A nanobody against a bacterial thioredoxin

The starting design was a nanobody that laid its third binding loop, CDR3, beside the active-site motif of thioredoxin from an Omnitrophica bacterium. All structures and effects on binding described here are a model's predictions, plausible but never measured. Residues are numbered sequentially along each chain, not by an antibody scheme.

Target: MEKKLTGENFETEVIDSQTPVLVDFWAPWCGPCKMISPYIEELAKEYEGRLKVCKLSVDDAPEIATKYTIMSIPALMIFKEGKVMEKRAGAIGKSELEKFIRPYVA

Starting nanobody: QVQLQESGGGLVQSGGSLRLSCAASRNIFSNFYMGWYRQAPGNQRELVASIIGGDITYYVDSVKGRFTISRDIAENTVYLQMNSLNPEDTAVYYCKGGEFTVYGATLYWGKGTQVTVSS

Modelled complex:
């Protein structure tokens, strides 16, 4: 299950996390963002315990999106030990999403 | 790349009106999201109003009936008409654009314009 991120919980949920974190940057008005959401949910269940999956609406936390230079959505970022490990923009299929995640989880 | 420029902010008395403008550096048409956001001191930036395509609008409850978002396609400009302003509307107002693609949306932010409503 994806955790909703805000400006108030981003540090605790992402930066301070003991497991790798996948952050899905999205917006409610973004059709392609919503098209990949089921794939992200499926992978969140598959990698439960090995990957924390979070989502951040660029409408709800625009300062965080700006901080991490999110210039297009959907965008995916992987954090490990509070550091950005990988970033990808654009809607992708489940297979590509899994390839994106796999190097960063045990 | 699209550059967004806000204008129209300023000082106004409670009950007054202002019209904010957000000009885009190139033609944006039916494939573009535009939103107005505001940030008061010490608060997070919040969505105020948005428009998708020509006619699909959204407003947060605190501004419904007082604010109107609109666009002028010929001028590549989005407006926020703000009526019946009160001090709680004081904030920096930002416009954000989302240019739709098959794979998502490219995001653009303006630099903001200050609105100050005196009591």
């Amino acid at each position: 299950m994806e955790k909703k991120l805000t400006g108030e919980n981003f540090e605790t949920e992402v930066i301070d996390s003991q497991t790798p974190v996948l952050v899905d940057f999205w917006a409610p008005w973004c059709g392609p963002c919503k098209m990949i959401s089921p794939y992200i949910e499926e992978l969140a269940k598959e990698y439960e315990g090995r990957l924390k999956v979070c989502k951040l609406s660029v409408d709800d936390a625009p300062e965080i999106a700006t901080k991490y230079t999110i210039m297009s959505i959907p965008a995916l970022m992987i954090f490990k030990e509070g550091k950005v490990m990988e970033k990808r923009a654009g809607a992708i299929g489940k297979s590509e999403l899994e390839k994106f995640i796999r190097p960063y989880v045990a | 790349q699209v550059q967004l420029q806000e204008s129209g902010g300023g000082l106004v008395q409670s009950g007054g009106s202002l019209r904010l403008s957000c000009a885009a550096s190139r033609n944006i048409f039916s494939n573009f999201y535009m939103g107005w956001y505001r940030q008061a001191p010490g608060n997070q930036r919040e969505l105020v109003a948005s428009i998708i395509g020509g006619d699909i609008t959204y407003y947060v409850d605190s501004v419904k009936g007082r604010f109107t978002i609109s666009r002028d396609i010929a001028e590549n400009t989005v407006y926020l008409q703000m009526n019946s302003l009160n001090p709680e509307d004081t904030a920096v107002y930002y416009c954000k654009g989302g240019e739709f693609t098959v794979y998502g949306a490219t995001l653009y932010w303006g630099k903001g314009t200050q609105v100050t409503v005196s009591s």

The binder's Tyr33, in CDR1, and Phe100, Ala105 and Leu107, in CDR3, gathered around the target's Trp29. Leu107 also rested against the target's Val58, Met71 and Ile73. Backbone hydrogen bonds joined binder Tyr103, Ala105 and Leu107 to target Ala91, Ile73 and Met71, respectively. Nearby, binder Tyr37 and Lys96 held the target's Asp59, while framework residues Arg45 and Trp109 met the target helix carrying Pro62 and Glu63.

Each candidate carried one or more replacements in the binder and was compared with the baseline, the best design up to that point.

The first candidate, F100L/G104L, was predicted to destabilize the complex. Phe100 had lain against the target's Trp29, and Gly104 had only grazed its Cys30, Pro32, Ile73 and Pro74. The candidate could not be placed with confidence, so neither leucine could be blamed individually.

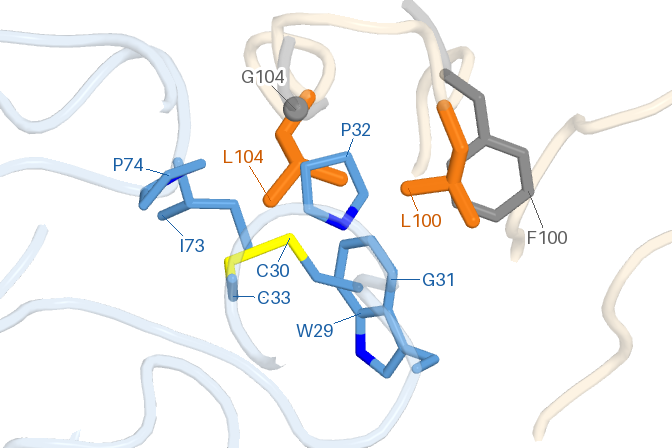
F100L/G104L laid onto the baseline pose near target Trp29, Pro32 and Ile73, with old side chains gray, new ones orange and target residues blue. Each close-up shows one of several predicted models, with close polar atoms joined by dashes; only those that persist from model to model count as bonds in the text.

Carrying F100M/G104Y/A105L/L107R, the binder was impaired in predicted binding, and its position became uncertain. Leu107 had occupied a hydrophobic patch formed by the target's Trp29, Val58, Met71 and Ile73. A charged arginine there was one plausible cause, and added bulk at 104 and 105 another.

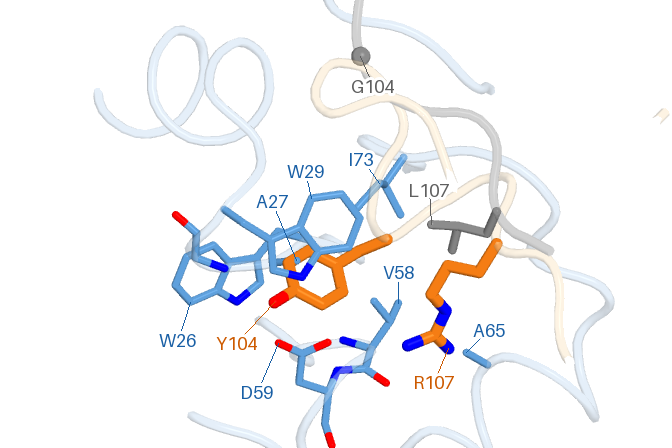
L107R and G104Y laid onto the baseline pose, with target Trp29, Val58 and Ile73.

I'd call Y33S/F100Y/Y103D/A105G a predicted loser for binding. No reliable arrangement emerged. The binder's Tyr33, Phe100 and Ala105 had all touched the target's Trp29, and shrinking the side chains at 33 and 105 may have left its ring poorly covered.

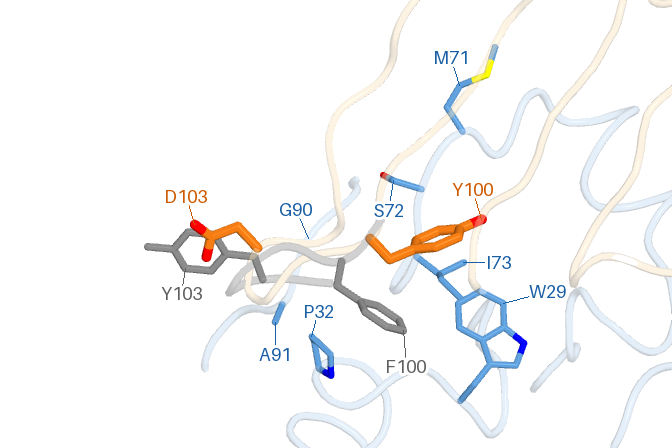
F100Y and Y103D, with target Trp29, Gly90 and Ala91.

For Y33D/G98D/F100L/T106V, the predicted outcome was a loss of affinity, without a dependable model of the complex. Both new aspartates fell at positions bordering the target's Trp29, with its Asp59 nearby. Burying charge or repelling that acid could have been costly. The starting design remained the baseline.

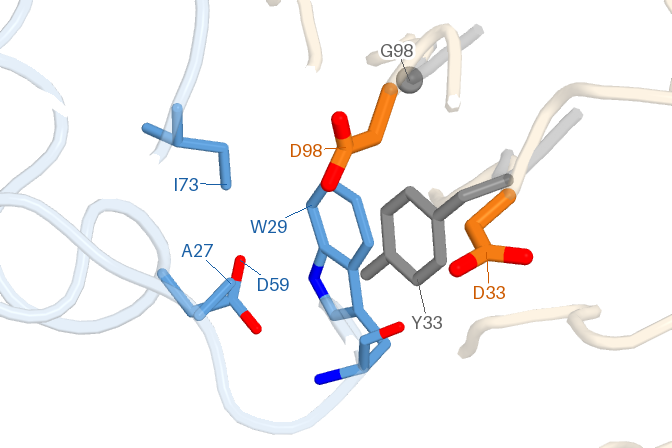
G98D and Y33D laid onto the baseline pose, with target Trp29 and Asp59.

Y33G alone was computed to destabilize the complex. Glycine removed the ring that had leaned on the target's Trp29, and the binder no longer docked convincingly. As a single replacement, it suggested that the side chain at 33 mattered in its own right.

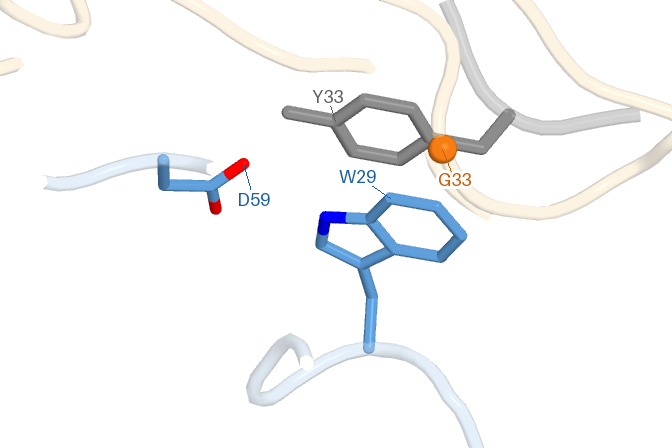
Y33G laid onto the baseline pose, with target Trp29 and Asp59.

With T106Q, the binder was essentially unchanged in predicted binding. Thr106 had brushed the target's Met71 and Ser72, and the longer glutamine formed a hydrogen bond to the Met71 backbone. Such a bond may merely replace one made with water. The replacement was not kept.

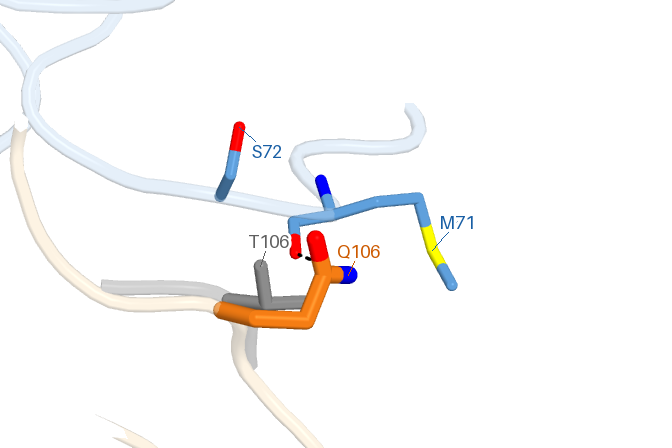
T106Q, with target Met71 and Ser72.

I'd call Y33W/F100I a big winner for predicted binding. Trp33 kept the contact with the target's Trp29 and extended to its Asp59, while Ile100 took over the phenylalanine's packing against Trp29. The broader ring and branched aliphatic side chain may have fitted that tryptophan more closely, although their contributions could not be separated. The salt bridge from binder Lys96 to Asp59 was absent in this model. This candidate became the baseline.

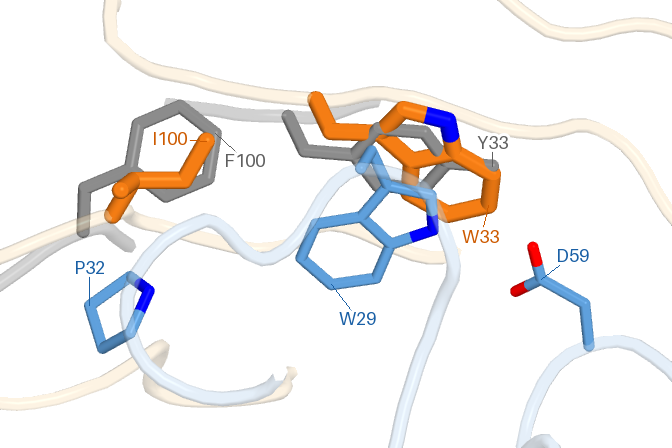
Y33W/F100I, with target Trp29, Pro32 and Asp59.

The prediction for W33Y/A105N was a large loss of affinity, with no trustworthy placement. It gave up the larger ring at 33 and put a polar side chain where Ala105 had sat against the target's Trp29, its backbone bonded to Ile73. Either replacement could have been responsible.

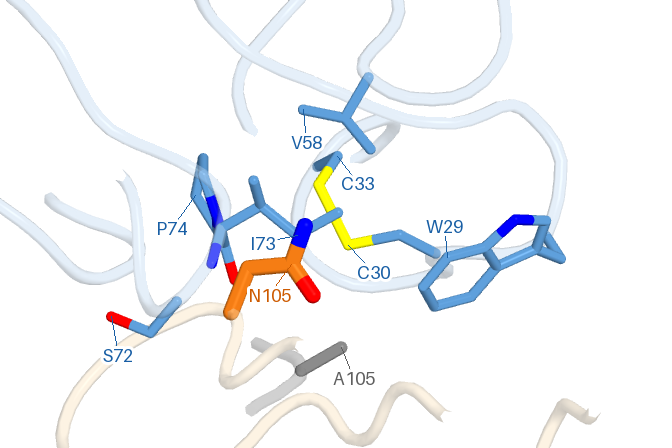
A105N laid onto the baseline pose, with target Trp29, Ser72 and Ile73.

G104M was predicted to stabilize the complex. Glycine had offered only glancing contacts around the target's Pro32 and Pro74, whereas methionine packed against its Gly90. A flexible, unbranched side chain may have filled space there without crowding. Leucine and tyrosine had appeared only alongside other replacements, so this did not establish that any bulky residue would serve. Met104 joined the baseline.

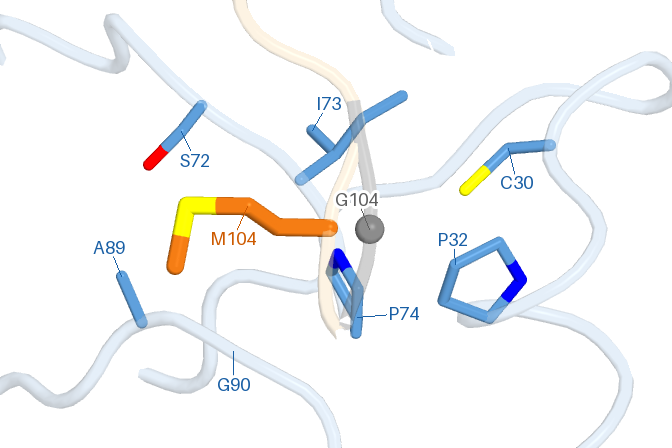
G104M, with target Pro32, Pro74, Ala89 and Gly90.

Carrying T101D/V102P, the binder was about the same in modelled binding. Before and after, both positions skimmed the target's Pro32, and 102 also its Met35. This part of the loop seemed peripheral enough to accept a charge and a proline. The baseline stayed as it was.

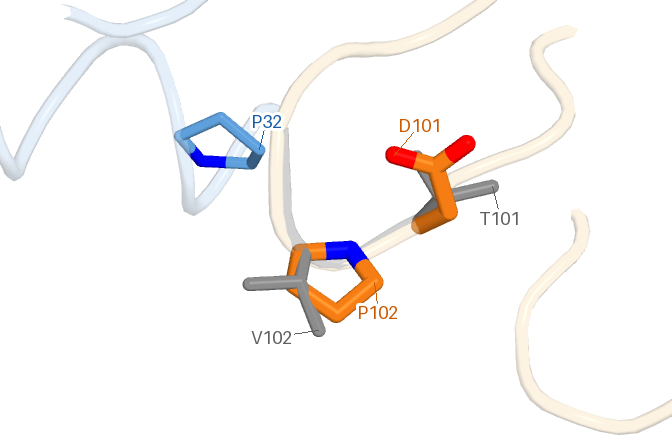
T101D/V102P, with target Pro32.

I'd judge F29A a heavy loser for predicted binding. The binder's Phe29, in CDR1, had no consistent contact with the target, nor did the alanine. Binder Arg45 even gained packing against the target's Pro62. The contacts did not explain the loss; perhaps the phenylalanine supported the shape of CDR1 from within.

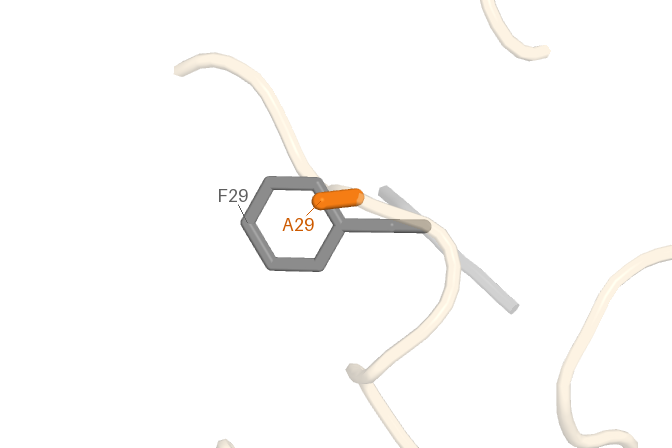
F29A, with no target residue close enough to be drawn.

For K96F/G98P/I100F/T101H, the computed outcome was a steep loss of affinity, and the binding mode was unresolved. In this baseline, Lys96 had a salt bridge to the target's Asp59 and a hydrogen bond to its Val58 backbone, neither of which a phenylalanine side chain can supply. Proline could also have distorted CDR3, and Ile100's fit against the target's Trp29 and Pro32 was given up.

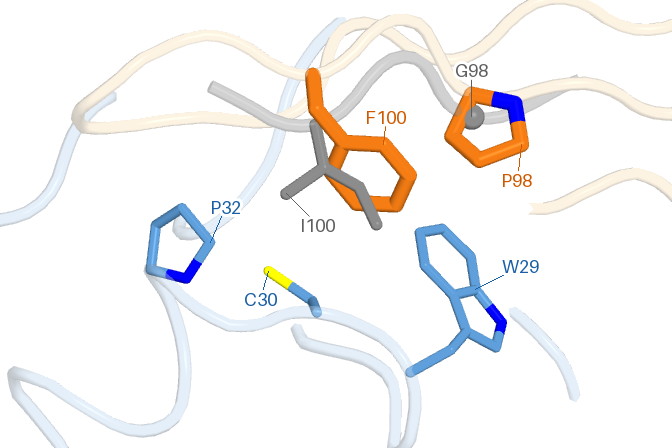
I100F and G98P, with target Trp29, Cys30 and Pro32.

G98A/V102G was predicted to destabilize the complex. Ala98 packed against the target's Trp29, which glycine had hardly reached, and binder Arg45 gained contact with its Pro62. Position 102 remained marginal. The contacts therefore gave no explanation, though removing one glycine and adding another might have altered the loop's preferred shape.

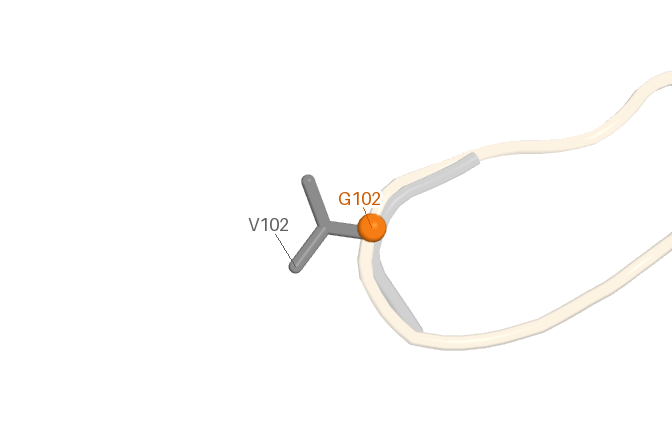
V102G, with no target residue close enough to be drawn.

With T106E/L107F, the binder was severely impaired in predicted binding and had no convincing position. Leu107 had nestled among the target's Trp29, Val58, Met71 and Ile73, where a rigid ring may not have fitted. Position 106 had tolerated glutamine, which pointed suspicion at 107, but glutamate's charge was not tested alone.

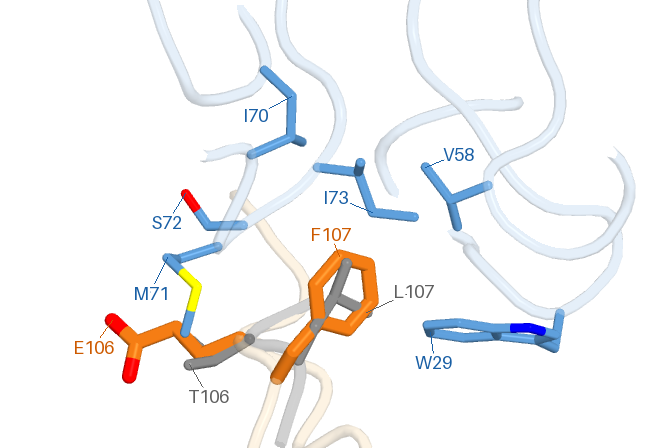
T106E/L107F, with target Trp29, Val58, Met71 and Ile73.

I'd call I52L/I56T/Y58N/T101D a predicted winner for binding. None of the new CDR2 residues, at 52, 56 and 58, touched the target consistently, and Asp101 only grazed its Pro32, as threonine had. Elsewhere, binder Tyr103 gained packing against the target's Gly90 and Ala91, suggesting an indirect adjustment. T101D had earlier been neutral alongside V102P, but no single replacement could be credited. All four entered the baseline.

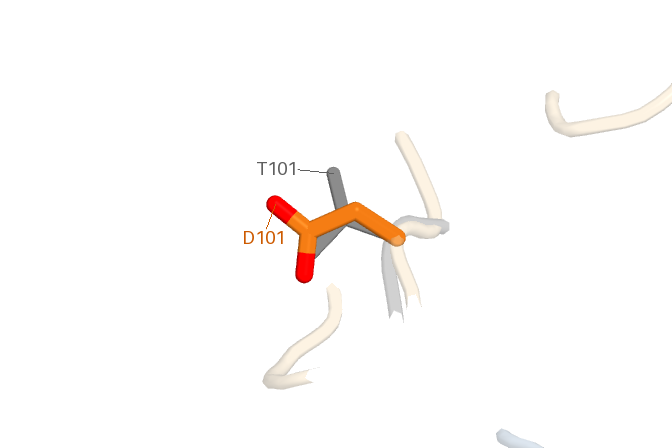
T101D, with no target residue close enough to be drawn.

The forecast for G98S/V102S/A105R/T106R was a sharp loss of affinity, with no credible docking. Ala105 had lain against the target's Trp29 while bonding to the Ile73 backbone, and a long, charged arginine may have prevented that close approach. The other replaced residues had made only faint contacts, but could have affected loop shape.

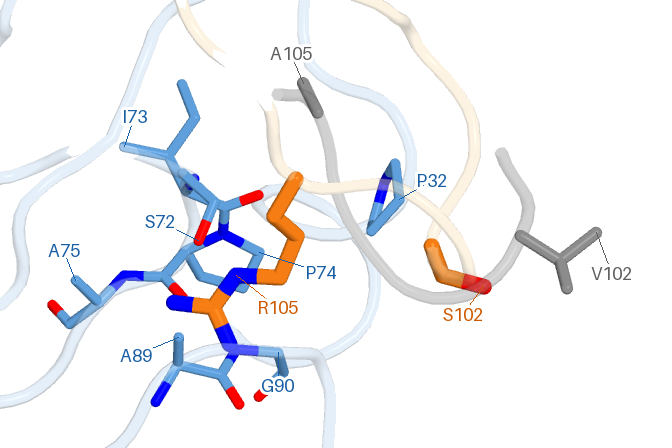
A105R and V102S laid onto the baseline pose, with target Ser72, Ile73 and Pro74.

Y103F left the predicted stability of the complex about unchanged. Phenylalanine kept the backbone bond to the target's Ala91 but lost tyrosine's hydrogen bond to Ala89 and its packing on Gly90 and Ala91. Binder Tyr37 also stopped packing on target Asp59, and Lys96 lost its bond to target Val58. The hydroxyl thus seemed dispensable, although the baseline retained tyrosine.

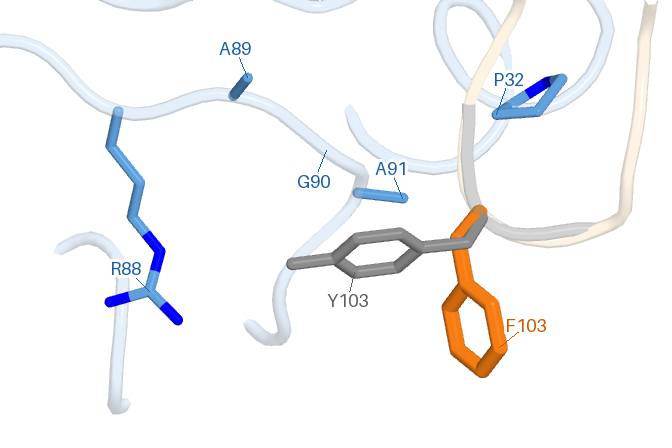
Y103F, with target Ala89, Gly90 and Ala91.

Carrying G98E/Y103R, the binder was greatly impaired in expected binding and could not be positioned reliably. Glutamate brought bulk and charge to where glycine had skirted the target's Trp29. Arginine replaced the ring lying along its Gly90 and Ala91, near the like-charged target Arg88. Either could have unsettled the loop.

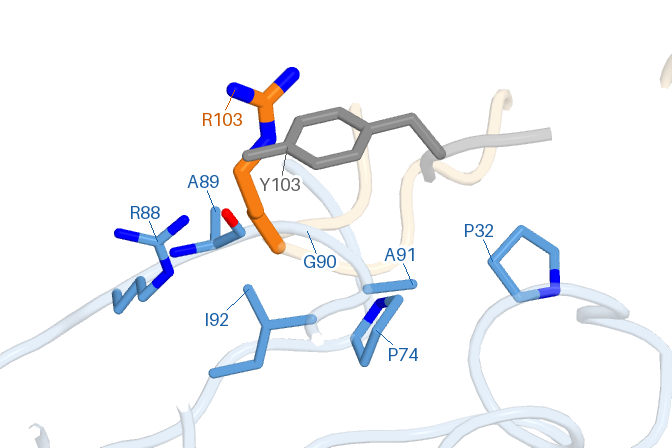
Y103R laid onto the baseline pose, with target Arg88, Gly90 and Ala91.

I'd rate W33Q/I100Q/M104P/T106I a major loser for predicted binding. The model found no secure fit. Polar glutamines replaced hydrophobic partners of the target's Trp29, while proline removed the methionine that by now lay against its Ser72, Ala89 and Gly90. Lost packing and a constrained backbone were both plausible causes.

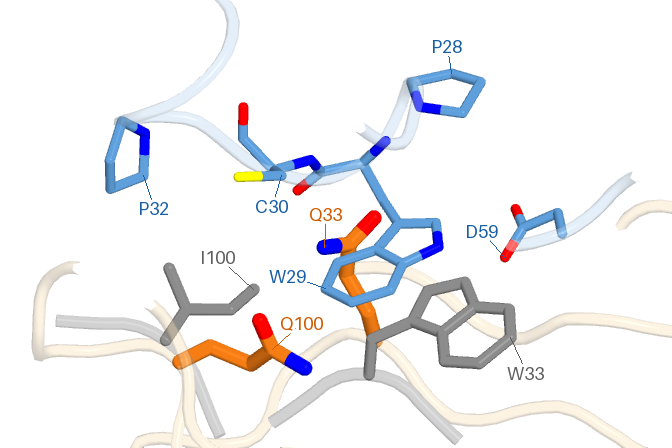
W33Q and I100Q laid onto the baseline pose, with target Trp29, Pro32 and Asp59.

The best design overall therefore carried Y33W/I52L/I56T/Y58N/F100I/T101D/G104M. Its predicted binding was far better than the starting design's, and its interface was modelled with confidence.

Final nanobody: QVQLQESGGGLVQSGGSLRLSCAASRNIFSNFWMGWYRQAPGNQRELVASILGGDTTNYVDSVKGRFTISRDIAENTVYLQMNSLNPEDTAVYYCKGGEIDVYMATLYWGKGTQVTVSS

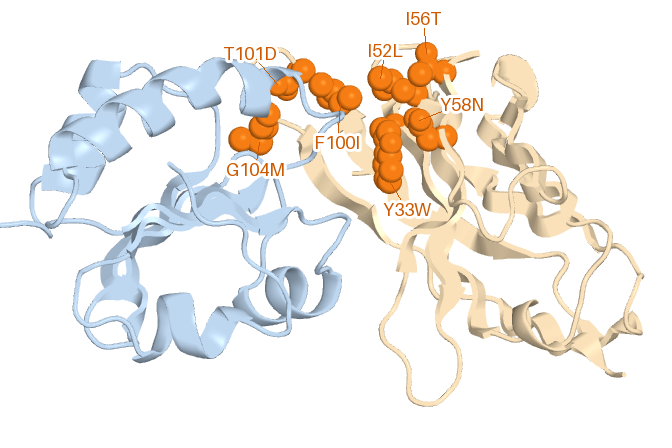
The whole final complex, with the target pale blue, the binder pale orange and side chains that differ from the start as orange spheres.

The predictions favored, above all, a close hydrophobic enclosure of the target's Trp29: tryptophan at binder position 33 together with isoleucine at 100, a small alanine at 105 and leucine at 107. They favored a CDR3 whose backbone bonded through 103, 105 and 107 to the target's Ala91, Ile73 and Met71, with methionine at 104 reaching its Ser72, Ala89 and Gly90. Either tyrosine or phenylalanine served at 103.

The favored design also kept polar partners for the target's Asp59 in binder Tyr37 and Lys96, with Leu47 packed alongside. Binder Gln44, Arg45 and Trp109 met the target's Pro62 and Glu63, although these framework contacts were never varied. Positions 101, 102 and 106 tolerated some change, and the new CDR2 residues came with a predicted gain despite lying off the interface.

The predictions argued against stripping the side chain from binder position 33 or shrinking the binder's Phe29 to alanine. They also disfavored candidates with charged or polar residues crowded around the target's Trp29, larger side chains at 105 or 107, or a replacement for Gly98, though that evidence came only from combined replacements. An added contact did not by itself promise better predicted binding.